# Changing a nanobody against a Gracilibacillus thioredoxin family protein

Target: MEELKEKTWNILNGEKAIIFIYTPFCATCQLAEKMIHIIEQENQSRVIYQMNASFYPDFMADNKIESVPALVFWDGARVQDKIYAMESVTKLFNIIGEWEQKWSISQ

Starting nanobody: QVQLVESGGALVQPGGSLRLSCAASGFTVSRYISRWYRQAPGKEREWVAGMNSSGTYISYEDSVKGRFTISRDDARNTVYLQMNSLKPEDTAVYYCNVKRAHQYWGQGTQVTVSS

Numbering runs sequentially along each chain, with no antibody scheme. All structures and binding effects here are computed predictions, not measurements.

The site has two main parts. The nanobody's CDR1, CDR2 and nearby framework cover the target's Lys7–Ile11 helix and the following loop, including Glu15. CDR3 pairs its backbone with the target's Ser45 and Val47, beside helical Glu100 and Trp103.

Each mutant is built on and compared with the template, the best design so far.

## S53H, Y57I, R100K

Computed binding goes down sharply, and no reliable pose emerges. In the template, Ser53 hydrogen-bonds to target Glu15, Tyr57 lies against target Asn10 and Asn13, and Arg100 bonds to the target's Trp103 backbone. Disturbing any of these could be responsible.

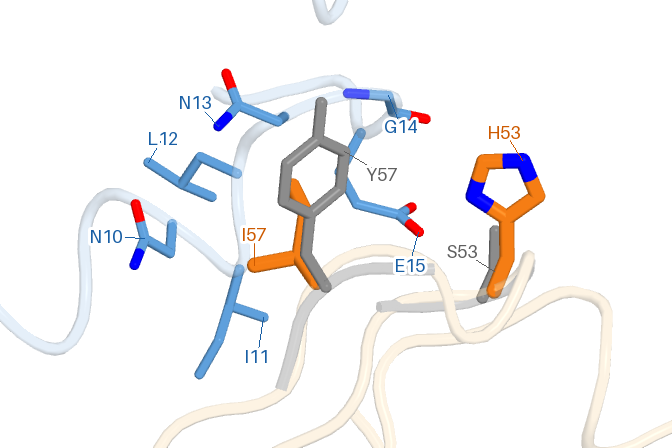
Y57I and S53H, overlaid on the template's pose near target Asn10–Glu15, with old side chains gray, new ones orange and target residues blue. In every panel, a dashed line is a polar contact in that particular model; some don't hold up in repeat predictions, and the text doesn't count them.

## K99Y, R100Q, A101F

Computed binding goes up, making this the template. Where Ala101 touched the target's Glu100 and Trp103, Phe101 also reaches its Lys16, Ala17, Ile18 and Phe73. Tyr99 keeps lysine's contacts with target Val47 and Tyr49, while Gln100 bonds to target Glu15. A ring filling a largely hydrophobic pocket is an attractive explanation, though no change is tested alone.

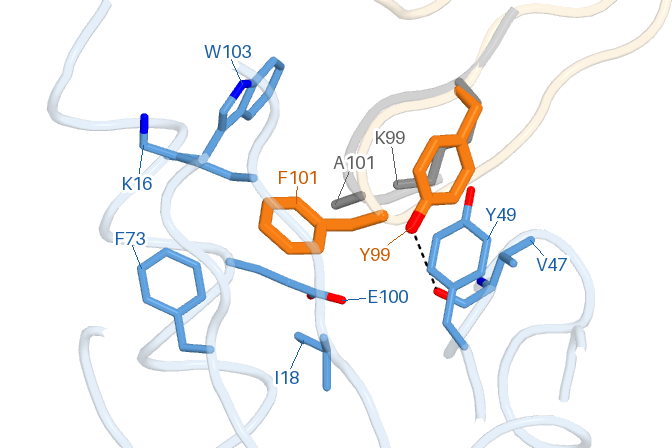
A101F and K99Y among target Ile18, Val47, Tyr49, Phe73 and Trp103.

## S54T, Q100I, F101T

This mutant sends computed binding far down and cannot be placed with confidence. Ser54 only grazed the target, so I suspect CDR3: isoleucine cannot make glutamine's bond to target Glu15, and threonine is too small to replace the ring.

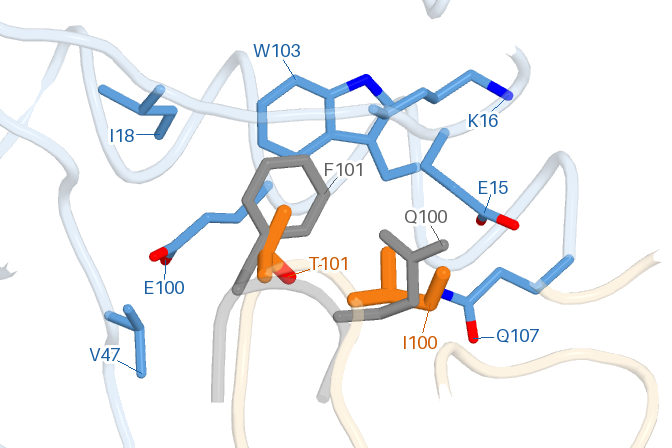
F101T and Q100I near target Glu15, Ile18, Val47 and Trp103.

## Q100R, F101L, H102R

Computed binding holds roughly level, so the template stays. Leu101 still occupies the pocket but loses the target's Ile18, Glu100 and Val47 contacts. Arg100 bonds to target Gln107 instead of Glu15. Arg102 trades histidine's hydrogen bonds for a salt bridge to target Glu100, uncomfortably near the target's positive Arg46. Gains and losses may cancel.

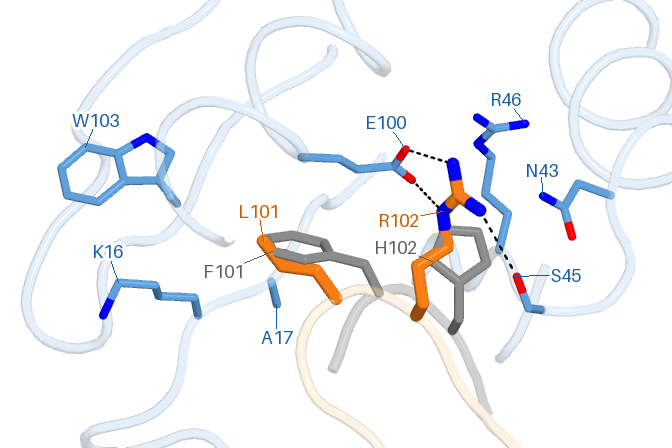
F101L and H102R near target Lys16, Ser45, Arg46 and Glu100.

## T56K

Here computed binding goes up by a large margin, and Lys56 is carried forward. Neither side chain at this CDR2 position touches the target steadily. The binder's Ser59 regains a bond to the target's Lys7 backbone, and its Arg31 leaves target Trp103, but the contacts don't really explain so large a gain.

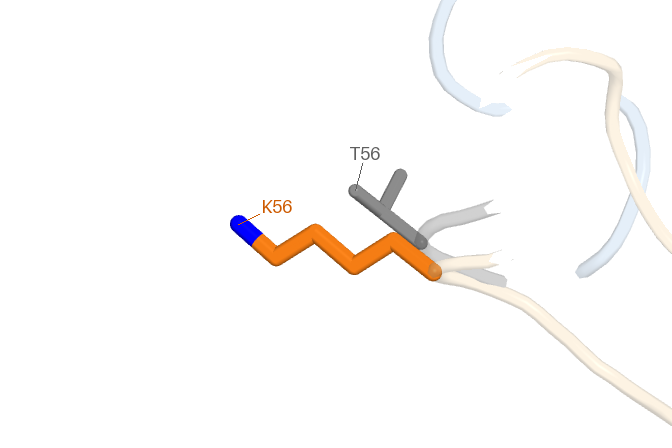
T56K, with no target residue close enough to draw.

## S54A

Computed binding is essentially unchanged, and the template keeps Ser54. Both side chains merely brush target Glu15, so the hydroxyl appears to contribute little.

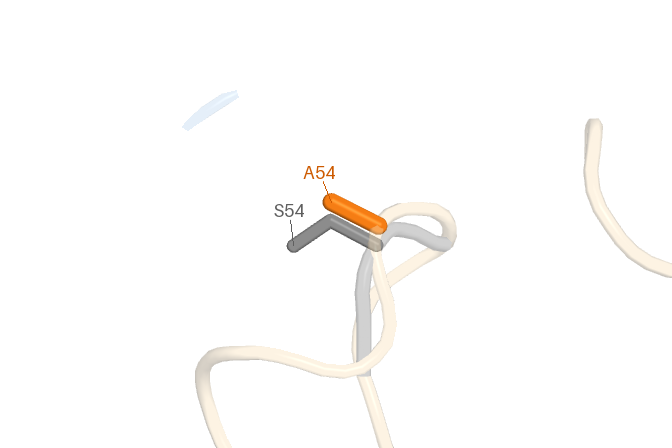
S54A, with no target residue near enough to show.

## Y57E, F101L, Q103N

Computed binding goes down steeply. Glu57 loses tyrosine's packing on target Asn10 and Asn13, Leu101 misses target Ile18 and Trp103, and Asn103 preserves glutamine's contacts. The binder's Arg35 also loses its salt bridge to target Glu2, and CDR2 loses hydrogen bonds to the helix. Leu101 appeared in a neutral mutant earlier, which casts some suspicion on Glu57.

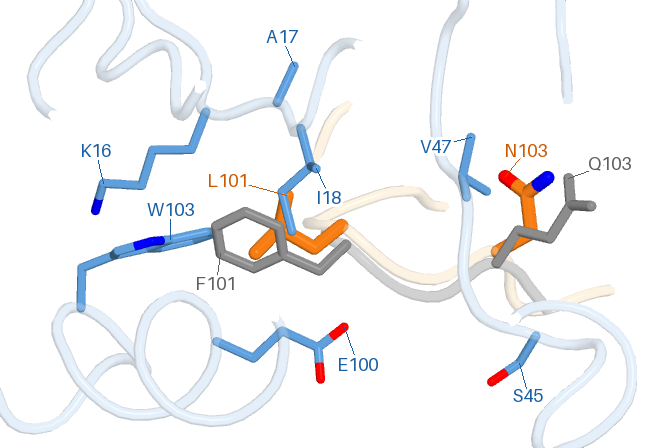
F101L and Q103N near target Lys16, Ile18, Ser45 and Val47.

## I58R, Y99Q, Y104W

With these changes computed binding goes up, and all three enter the template. Gln99 stays against target Val47 and hydrogen-bonds to target Tyr49, giving up tyrosine's bond to the target's Lys16 backbone. Arg58 makes isoleucine's backbone bond to target Asn10, and the binder's position 104 has no lasting contact either way. The source of the gain is unclear.

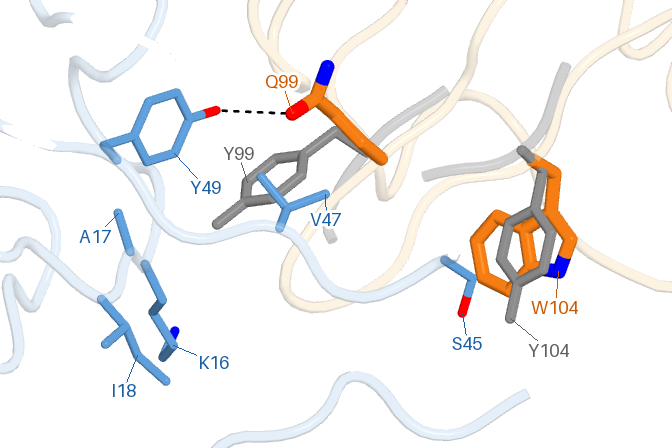
Y99Q and Y104W near target Lys16, Ser45, Val47 and Tyr49.

## Q99V

Computed binding goes up again, and Val99 joins the template. Valine gives up the hydrogen bond to target Tyr49 but still rests on target Val47, while the binder's Ile33 and Ser59 recover contact with target Ile11. Nonpolar packing seems worth more here than that bond.

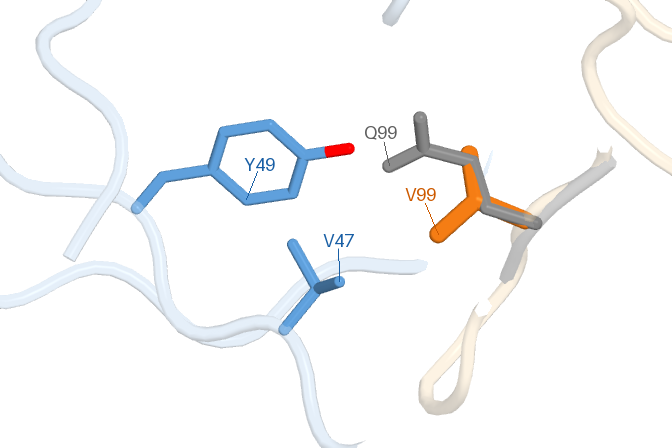
Q99V beside target Val47 and Tyr49.

## R58I, F101R, H102T

Down goes computed binding. Arg101 keeps the backbone bond to target Val47 but loses the target's Lys16, Ala17, Ile18 and Phe73, plausibly because a charged group suits that pocket poorly. Thr102 lacks histidine's bond to target Ser45. Ile58 retains its backbone bond, though any of the three could contribute.

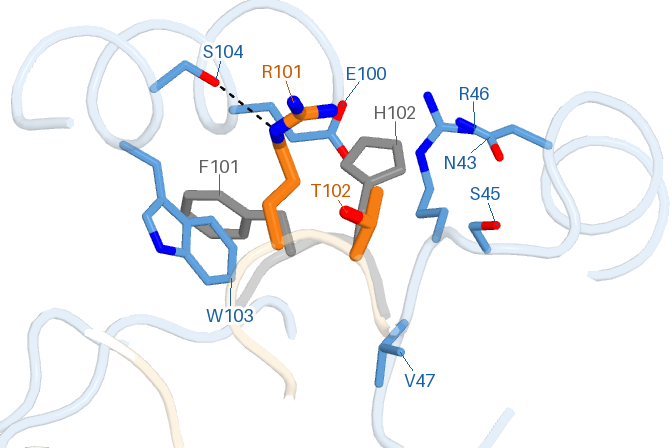
F101R and H102T near target Ser45, Val47, Glu100 and Trp103.

## I33L

Computed binding barely moves, so Ile33 stays. Leucine covers target Ile11 and Glu15 just as its isomer does. Two CDR2 contacts with the target helix disappear at no clear cost.

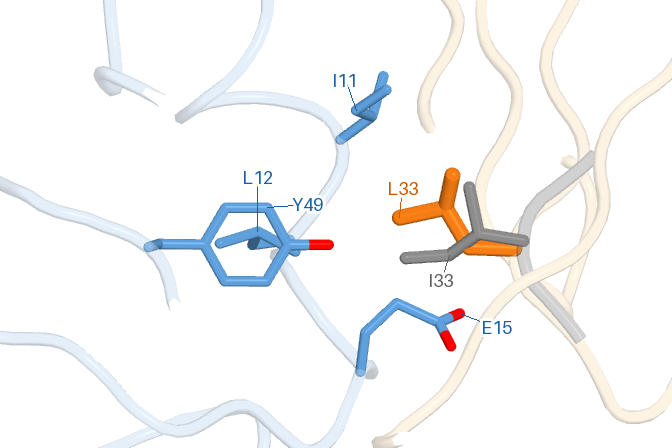
I33L beside target Ile11, Leu12 and Glu15.

## R35K, S53K, S59V

The result is a large step down in computed binding. Lys35 keeps the salt bridge to target Glu2, and Lys53 replaces serine's side-chain bond to target Glu15 with a salt bridge. Val59, lacking a hydroxyl, loses the bonds to target Lys7 and Asn10, and the binder's Trp47 and Arg58 lose helix contacts too. A loosened hold on that helix is the likeliest cause.

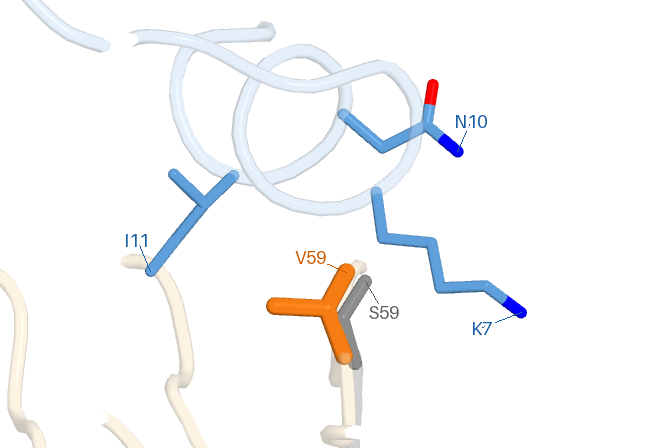
S59V beside target Lys7, Asn10 and Ile11.

## R31Y, G50W, Y57A

Computed binding goes a long way down. Tyr31 and Trp50 add packing on target Ile105 and Ile11 respectively, where their predecessors did little. However, Ala57 abandons target Asn10 and Asn13, and the binder's Asn52 and Arg58 lose their hydrogen bonds to that stretch. The missing ring, crowding by tryptophan, or both may unseat CDR2.

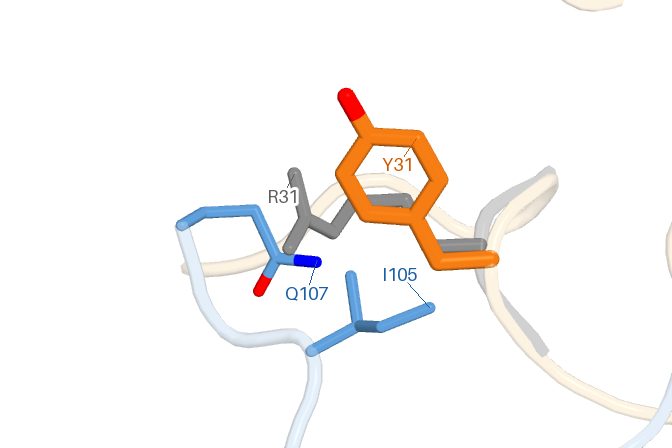
R31Y near target Ile105 and Gln107.

## Y57E, F101A, H102T

For this mutant, computed binding goes down. Glu57 now keeps tyrosine's contacts and even bonds to target Asn10, so its behavior depends on context. The visible losses are mostly in CDR3: Ala101 vacates the pocket around target Ile18 and Phe73, and Thr102 loses the bond to target Ser45.

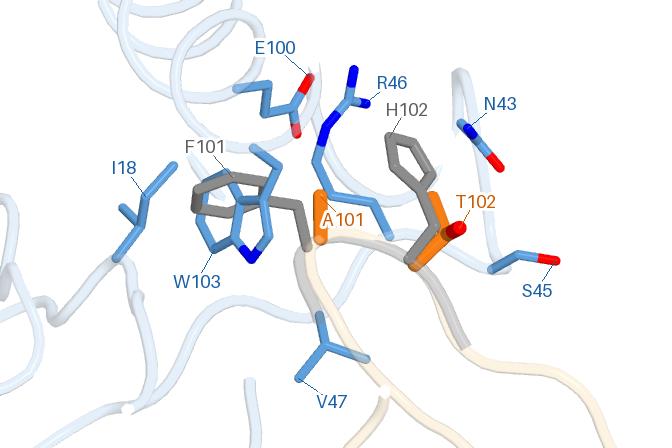
F101A and H102T near target Ile18, Ser45, Val47 and Trp103.

## V99N

This single change takes computed binding down. Asparagine hardly reaches target Val47, which lysine, tyrosine, glutamine and valine all packed against. The binder's Ile33 and Ser59 also slip off target Ile11. A short polar side chain seems a poor partner for this nonpolar spot.

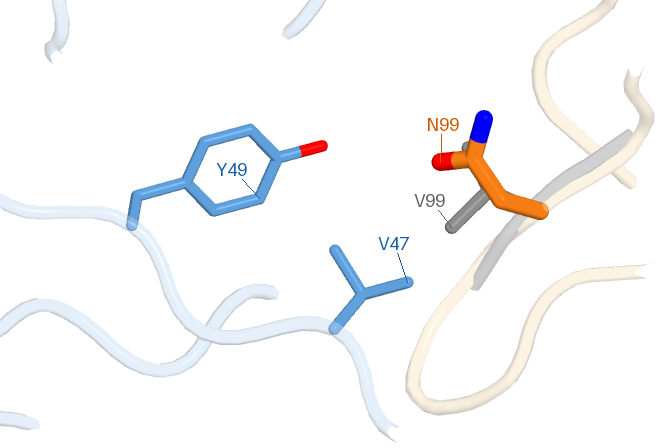
V99N beside target Val47 and Tyr49.

## I33M, R58S, F101Y

Computed binding goes down here too. Met33 adds contact with target Leu12, but Ser58 loses the backbone bond to target Asn10, and neighboring Tyr57 and Ser59 also lose helix contacts. Tyr101 gains a bond to the target's Trp103 backbone while losing packing on that residue and Ala17. Either CDR2 or the pocket could account for the drop.

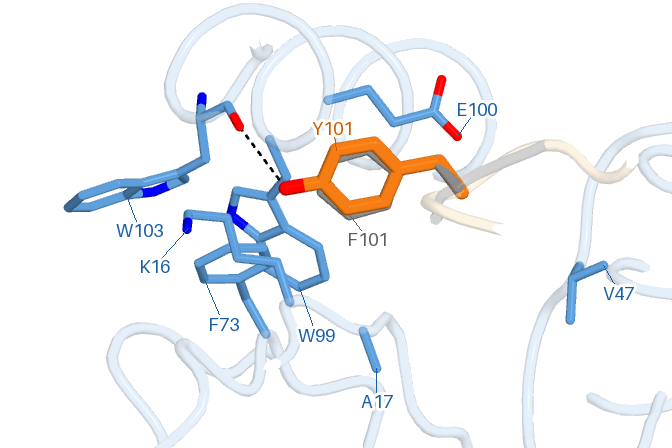
F101Y among target Lys16, Phe73, Glu100 and Trp103.

## What this target wants

The best design is the Q99V mutant, which differs from the start by T56K, I58R, K99V, R100Q, A101F and Y104W. Its computed binding is far above the start's, with a confidently predicted interface.

Final nanobody: QVQLVESGGALVQPGGSLRLSCAASGFTVSRYISRWYRQAPGKEREWVAGMNSSGKYRSYEDSVKGRFTISRDDARNTVYLQMNSLKPEDTAVYYCNVVQFHQWWGQGTQVTVSS

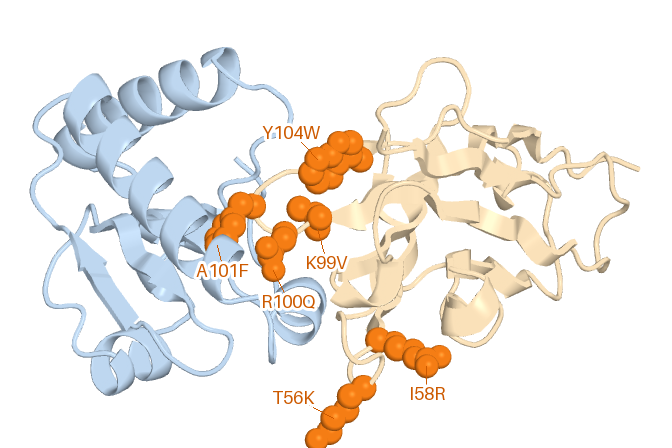
The final complex, with the target pale blue, the binder pale orange and changed side chains as orange spheres.

In CDR3, the predictions favor a large hydrophobic residue at 101, reaching target Ile18, Phe73 and Trp103. Phenylalanine covers this pocket best, although it was never changed alone. At 99, single changes favor nonpolar valine over glutamine or asparagine against target Val47. His102 and the backbones of 101 and 103 hold the target's Ser45–Val47 loop.

On the helix side, the predictions favor isoleucine or leucine at 33 over target Ile11, Tyr57 across target Asn10 and Asn13, and small hydrogen-bonding serines at 53 and 59. The binder's Arg35 and Asp62 complement target Glu2 and Lys7. Lys56 is strongly favored, for reasons the contacts leave open.

The models argue against small or charged residues at 101, asparagine at 99, and combinations that strip CDR2's hydrogen bonds to the helix, even when they add contacts elsewhere.